# Shaping a minibinder against the ribonuclease VapC

The starting design is a 63-residue helical minibinder that lays two of its helices against the ribonuclease VapC from Hyphomicrobiales. Every structure and outcome described here is a computational prediction, and none has been measured.

Target sequence: MIVLDTDVLSELMKPPALVSGAVVSWFARVRPEAAFTTTITVAEIRSGLAFMPDGRRKEEKTAMFERVLAAAFGPRILPFDLAAAASYASIVAARRREGLGGKPLDHLIAAIAQAAGMMVATRNLRDFSGCGVAVVDPWTD

Starting design: MSKKERHLLEAVETLERKLANGDTSPMTKWRAVIAFDAAYEYGEASDELIERAEKVKDEMLAA

The two are predicted to dock like this:
Amino acid sequence: MIVLDTDVLSELMKPPALVSGAVVSWFARVRPEAAFTTTITVAEIRSGLAFMPDGRRKEEKTAMFERVLAAAFGPRILPFDLAAAASYASIVAARRREGLGGKPLDHLIAAIAQAAGMMVATRNLRDFSGCGVAVVDPWTD
Amino acid sequence: MSKKERHLLEAVETLERKLANGDTSPMTKWRAVIAFDAAYEYGEASDELIERAEKVKDEMLAA
Repeated sequence: MIVLDTDVLSELMKPPALVSGAVVSWFARVRPEAAFTTTITVAEIRSGLAFMPDGRRKEEKTAMFERVLAAAFGPRILPFDLAAAASYASIVAARRREGLGGKPLDHLIAAIAQAAGMMVATRNLRDFSGCGVAVVDPWTD
Repeated sequence: MSKKERHLLEAVETLERKLANGDTSPMTKWRAVIAFDAAYEYGEASDELIERAEKVKDEMLAA
């Protein structure tokens, strides 16, 4: 079971000419029921879409994302719940003791994955290292 | 063959196996669309790869 972080999901939605072949090949190999995302990633992508100027491009990207979310992920969208909140506290405390900064949204994603006993697919290995989750980088596979 | 074309061929071969094994979930259908669109718009993929990618995508969506 693997959680796709925001960068991985965003890569899969890039203009087809620009998408990483490595990520496409990696994603084709993931087991059908094994791919998850999070409400954190949904919030990040929806926010990015909301900042686009109104017009056809915004409408098309929004429609594509909402179809992918409903059809491809469906029930495999993990929320930030109380178990994830406990994991988040542990992650942030451990990283603070090590003098490590990082991006709060990445730590929320790591917390969700840890609480669910899942791996994280990410390009940002440094931000997820030491968070108590196994990570894979789809760009180097 | 370029590195990107090799990766796209691997994706198409994987999707052909998934189709043959009855894996036609909505996630797998989306993977097939991604692979075809990438092959078609890459600009340097062989006609053969594009045709294979389109065929697996069309069969996947129909399943």

On binder helix 1, Lys4, His7, Leu8, Glu10, Ala11 and Thr14 follow the target from Ala17 to Arg29. On helix 2, Met27, Trp30 and Ile34 cover a hydrophobic patch that includes target Leu12, Phe27 and Phe73. Each design below adds one mutation to the current lead, the best design so far, and is compared with it.

## Side chains along the contact face

Glu10→Asn is computed to be strongly unfavorable. In helix 1 of the starting design, Glu10 forms a hydrogen bond with target Ser25, whereas the mutant has no reliable placement on the target. Asparagine is shorter, uncharged and a poor helix former, but this result alone cannot tell us which difference matters.

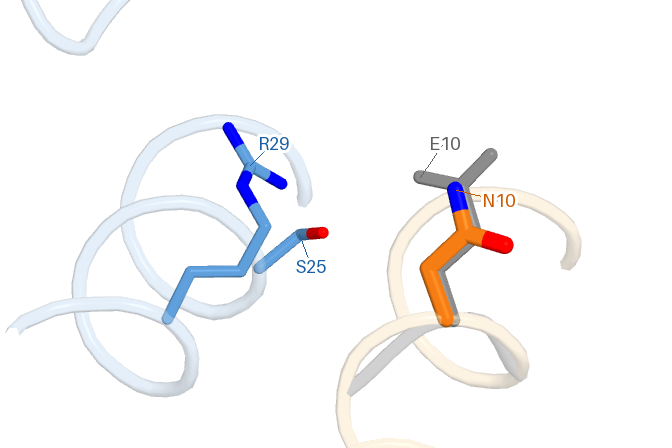
Glu10→Asn near target Ser25 and Arg29, with the variant overlaid on the earlier pose, the old side chain in gray, the new one in orange and target residues in blue. These views use one predicted model apiece and draw its polar contacts as dashes; the description keeps to bonds found in a majority of the models.

Trp30→Phe is computed to be unfavorable. From helix 2, the tryptophan reaches across target Leu9, Leu12, Phe27, Val68, Ala72 and Phe73. With phenylalanine, the binding mode becomes uncertain. A single aromatic ring probably covers too little of this broad hydrophobic surface.

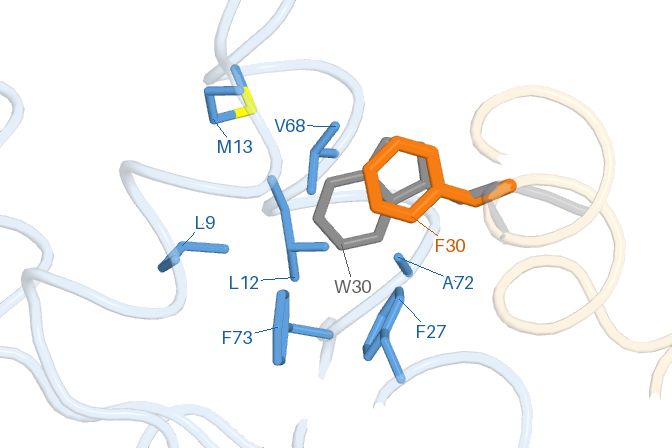
Trp30→Phe among target Leu9, Leu12, Met13, Phe27, Val68, Ala72 and Phe73.

For Pro26→Ile, the computed effect is highly unfavorable. Pro26 lies near the start of helix 2 and rests against target Ala71, and without it the complex cannot be modelled with confidence. Proline restricts the backbone and often suits the first turn of a helix, so its value may lie in shaping the binder.

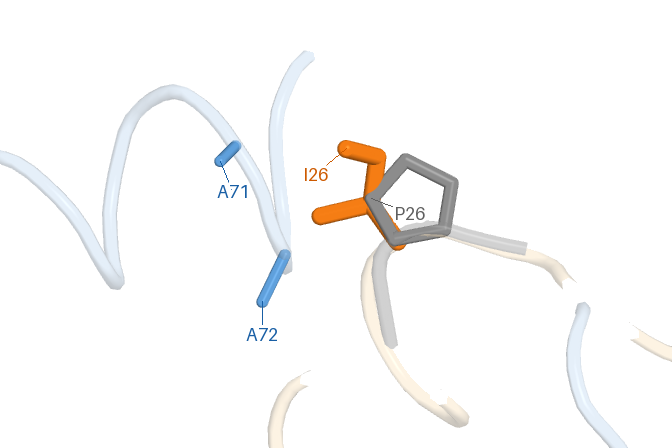
Pro26→Ile beside target Ala71 and Ala72, with the variant overlaid on the earlier pose.

His7→Ser is also computed to be unfavorable. The histidine, in helix 1, lies against target Gly21 and Ala22 and hydrogen-bonds to the Ala22 backbone. In the mutant the binder sits differently, with Ser7 meeting target Pro16 and Ala17 instead. This suggests that the ring's reach and hydrogen bond help fix the position of helix 1.

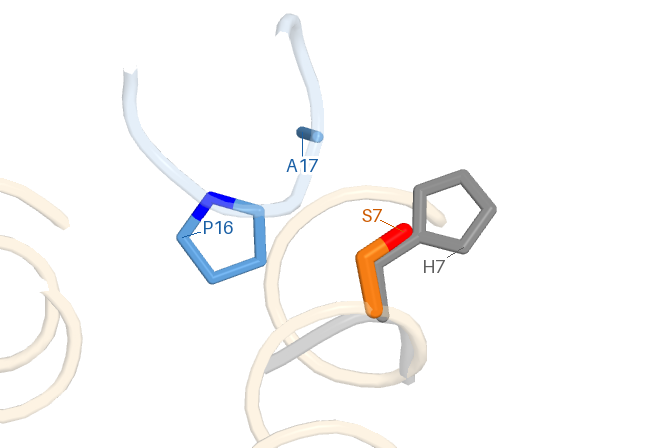
His7→Ser near target Pro16 and Ala17, with the old binder overlaid on the new pose.

The design with Ala38→Gly is computed to be very unfavorable. Ala38, in helix 2, only grazes target Pro16 and Val19, yet the glycine version finds no dependable pose. So slight a contact hardly explains the result, and glycine's tendency to loosen a helix is a likelier cause.

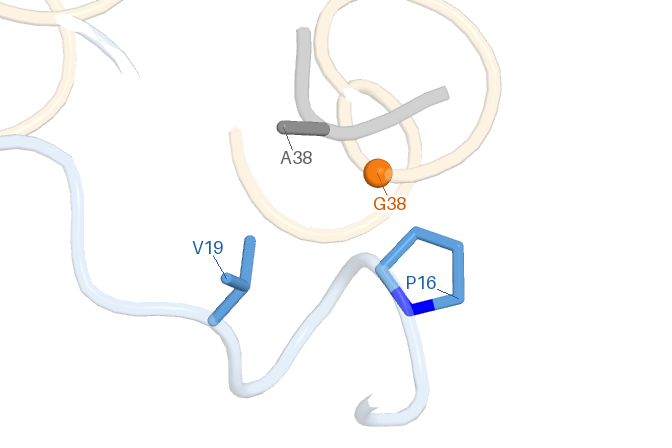
Ala38→Gly near target Pro16 and Val19, with the variant overlaid on the earlier pose.

Leu8→Met is computed to be strongly unfavorable. Leu8 of helix 1 sits against target Val24, while the methionine design has no well-defined position on the target. Both residues are hydrophobic, so the site may need leucine's compact, branched shape over a longer, more flexible chain.

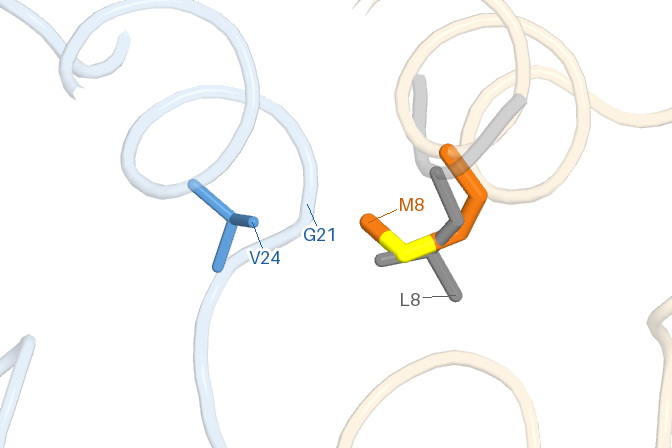
Leu8→Met beside target Gly21 and Val24.

With Ala35→Glu, the computed outcome is again highly unfavorable. This helix 2 alanine makes only marginal contact with target Val24, and the glutamate leaves the docking uncertain. A larger, charged side chain may find neither room nor enough water so close to a nonpolar surface.

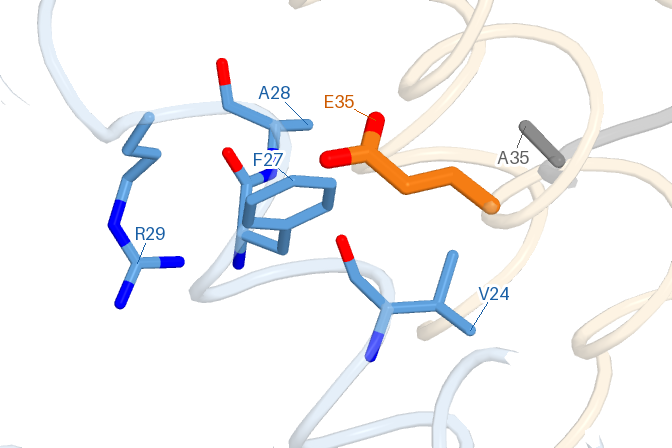
Ala35→Glu near target Val24, Phe27, Ala28 and Arg29, with the variant overlaid on the earlier pose.

None of these mutations is kept, and the starting design remains the current lead.

## Helix 2 positions away from the target

Tyr42→Phe is computed to be favorable, and this design becomes the current lead. Neither ring makes a persistent contact with the target, so the interface offers no explanation. Removing the hydroxyl might improve packing within the binder itself.

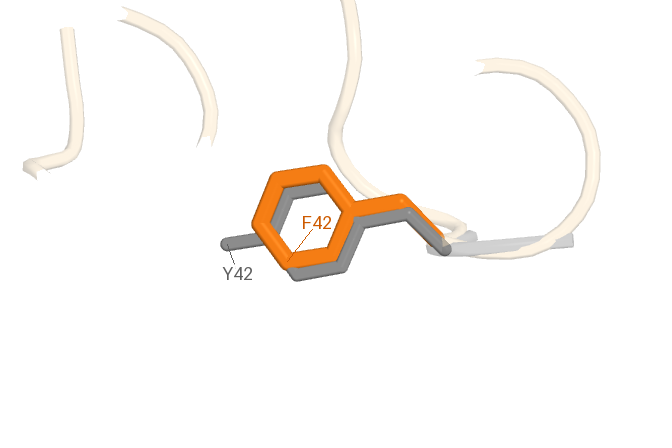
Tyr42→Phe, with no target residue close enough to be drawn.

Phe36→Tyr, made on the lead that now carries Phe42, is computed to be unfavorable and is dropped. Here too, neither side chain holds a contact with the target. The added hydroxyl may suit its surroundings in the binder poorly, though the contacts cannot settle this.

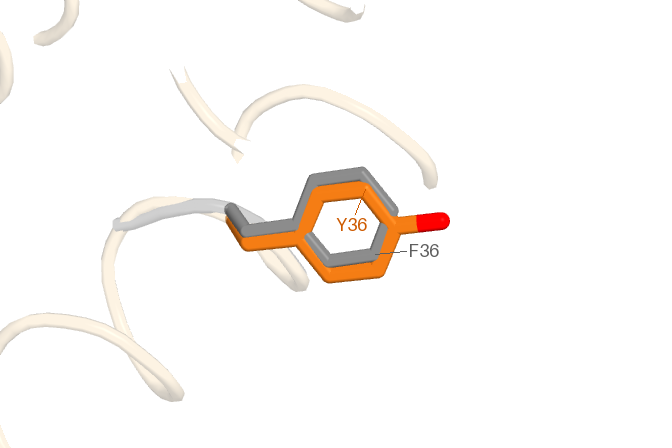
Phe36→Tyr, with no target residue near enough to be shown.

## Facing target Val24 to Pro32 and Ala71

Thr14→Tyr is computed to be strongly unfavorable. The threonine of helix 1 fits against target Ala28 and Arg29, but the tyrosine design cannot be placed reliably. A large ring probably does not fit where the two helices come this close.

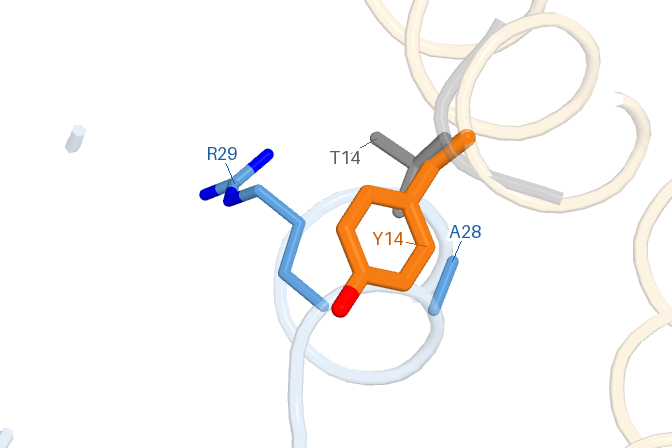
Thr14→Tyr beside target Ala28 and Arg29.

Pro26→Tyr likewise has a large, unfavorable computed effect. In the current lead, the proline just brushes target Ala71 and Ala72, and with tyrosine no convincing pose emerges. Since an aliphatic and an aromatic replacement both fare badly, proline's backbone geometry or small size seems more important than its light contacts.

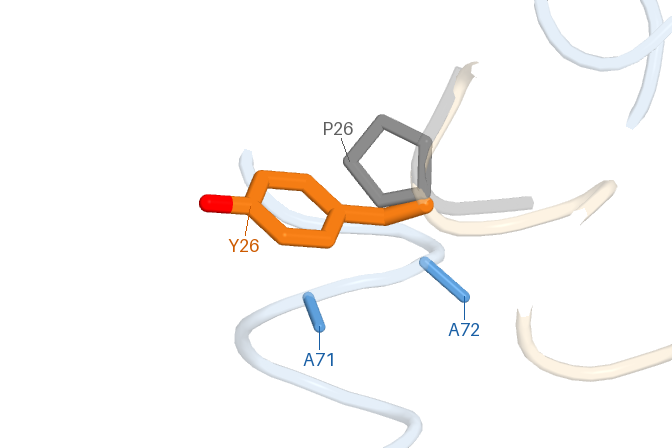
Pro26→Tyr near target Ala71 and Ala72.

Lys18→Arg is computed to be favorable and is carried forward. Lys18, in helix 1, only skims the target from Ala28 to Pro32. Arginine forms hydrogen bonds to the backbone of target Ala28, Arg29 and Val30, and binder Leu15 gains a contact with Ala28. The target helix ends here, where backbone carbonyls tend to lack partners. Arginine's guanidinium group can donate to several at once, which plausibly accounts for the gain.

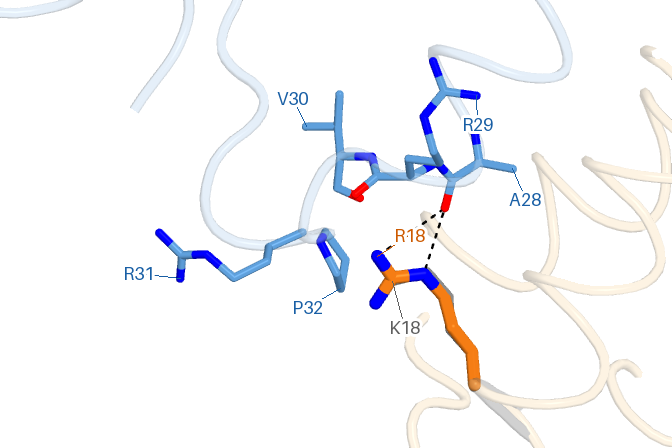
Lys18→Arg beside target Ala28, Arg29, Val30, Arg31 and Pro32.

Ala11→Gly, tried on the lead with Phe42 and Arg18, is computed to be very unfavorable. The alanine's methyl group nestles against target Val24 and Ser25, and without it the binder's placement is uncertain. Glycine probably both leaves a gap and weakens helix 1.

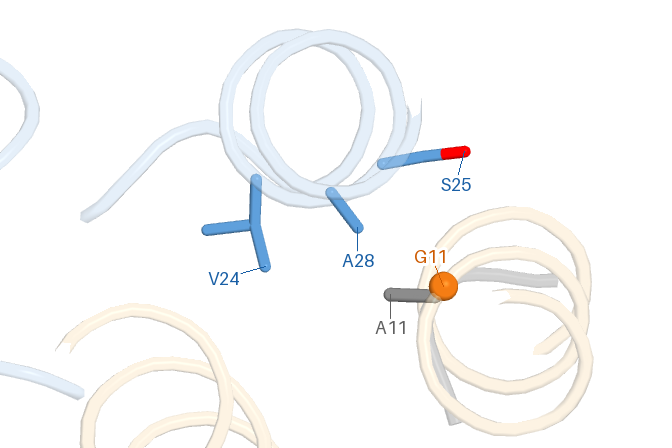
Ala11→Gly near target Val24, Ser25 and Ala28.

Arg31→Gln in the binder is computed to be strongly favorable, giving a new current lead. The arginine, in helix 2, hydrogen-bonds to the backbone of target Phe27 and Val30 and lies against Phe27 and Pro32. Glutamine keeps both hydrogen bonds and the Phe27 contact but lets go of Pro32.

Elsewhere, binder Thr28 takes over from Asp23 against target Pro32, and binder His7 takes over from Ala11 against target Ser25. One reading is that a shorter, neutral donor does the same job while easing crowding and repulsion near binder Arg18 and the target's own Arg29 and Arg31.

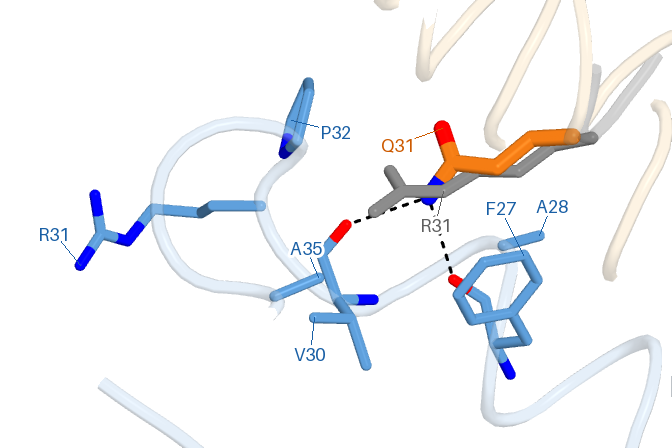
Binder Arg31→Gln among target Phe27, Ala28, Val30, Arg31, Pro32 and Ala35.

## The hydrophobic patch and its surroundings

On the lead that now includes Gln31, Trp30→Ile is computed to be unfavorable. Isoleucine still touches target Val68 and Ala72 but no longer reaches Leu9, Leu12, Phe27 or Phe73. The contacts of binder His7 with Ser25 and Thr28 with Pro32 also go, while Ala11 meets Ser25 and Gln31 meets Ala28. Together with the phenylalanine result, this points to a need for tryptophan's full breadth.

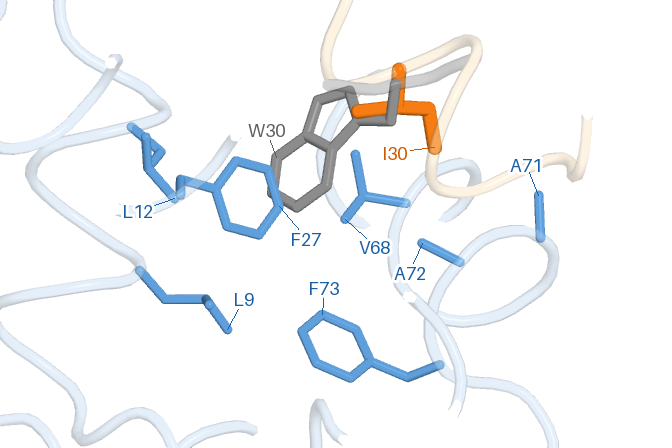
Trp30→Ile among target Leu9, Leu12, Phe27, Val68, Ala71, Ala72 and Phe73.

Glu10→Ser is computed to be about neutral, and the lead keeps its glutamate. Serine gives up the hydrogen bond to target Ser25 and makes only faint contact with Ser25 and Arg29. That bond therefore seems dispensable, at least in this lead, and its loss is an unconvincing explanation for the asparagine result. Something particular to asparagine, or to the earlier design it was tried on, may be responsible.

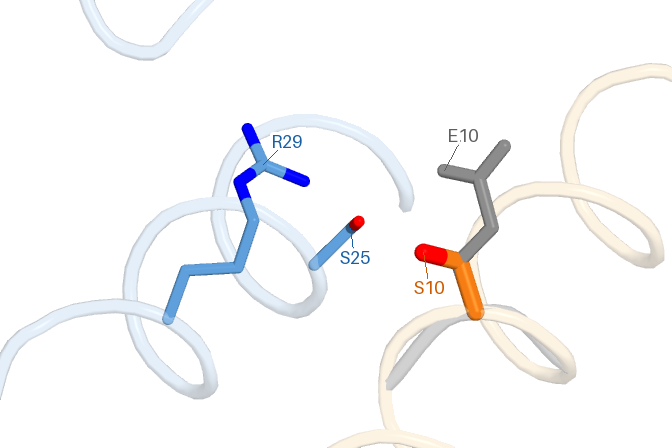
Glu10→Ser near target Ser25 and Arg29.

Ala38→Glu is computed to be highly unfavorable and is not kept. The alanine lightly touches target Pro16, Val19 and Val24, whereas glutamate presses against Gly21 and Val24. Binder His7 gains a backbone-mediated hydrogen bond with target Ser25, but Lys4 loses its bonds to the backbone of Ala17 and Val19, and Leu8 loses Val24. The longer, charged side chain appears to displace the start of helix 1. With glycine also unfavorable, position 38 seems to need a residue that is both small and helix-forming.

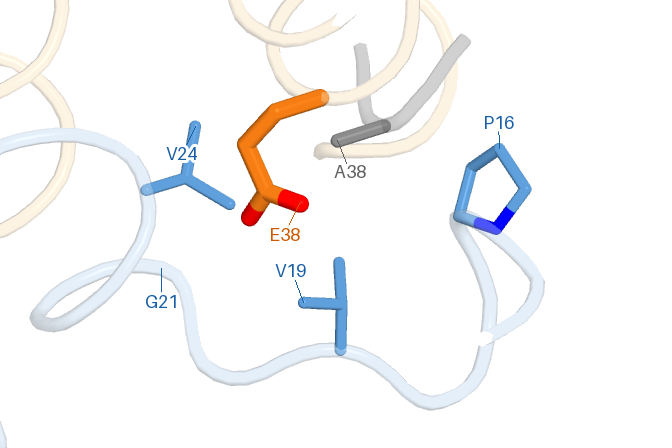
Ala38→Glu among target Pro16, Val19, Gly21 and Val24.

## The assembled interface

The best design overall carries Lys18→Arg + Arg31→Gln + Tyr42→Phe. Together these mutations are computed to be strongly favorable relative to the start, and the interface is predicted with confidence.

Final design: MSKKERHLLEAVETLERRLANGDTSPMTKWQAVIAFDAAYEFGEASDELIERAEKVKDEMLAA

In this model, binder Lys3 also forms a salt bridge with target Asp141, while binder Asp23 lies close to the like-charged target Glu33. Neither binder position has been varied.

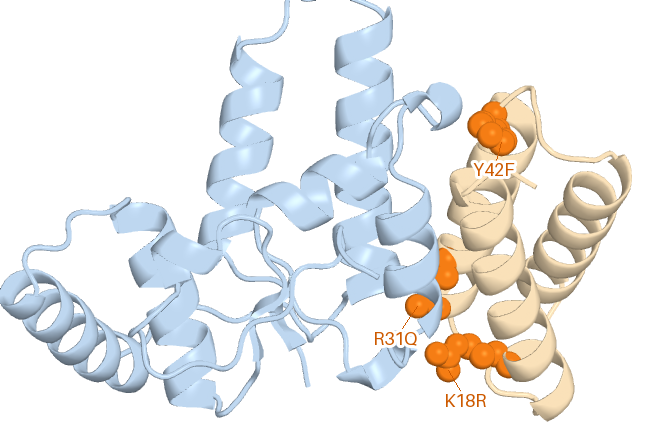
The whole final complex, with the target in pale blue, the binder in pale orange and the side chains that differ from the start as orange spheres.

## What VapC wants from a binder

The predictions favor a broad aromatic side chain on the target's hydrophobic patch, supplied by binder Trp30 and flanked by Met27 and Ile34, both untested. Around it they favor hydrogen bonds to the target backbone: His7 to Ala22, Arg18 to Ala28, Arg29 and Val30, and a neutral Gln31 to Phe27 and Val30.

Where the two proteins come close, the models prefer compact binder residues: Leu8, Thr14, Pro26 and alanine at 11, 35 and 38. Away from the target, phenylalanine is favored over tyrosine at 36 and 42. Position 10 tolerates glutamate or serine.

The predictions argue against shrinking His7 or Trp30, placing glycine at 11 or 38, and adding bulk at 14 or 26. They also disfavor glutamate at 35 or 38, methionine at 8 and asparagine at 10.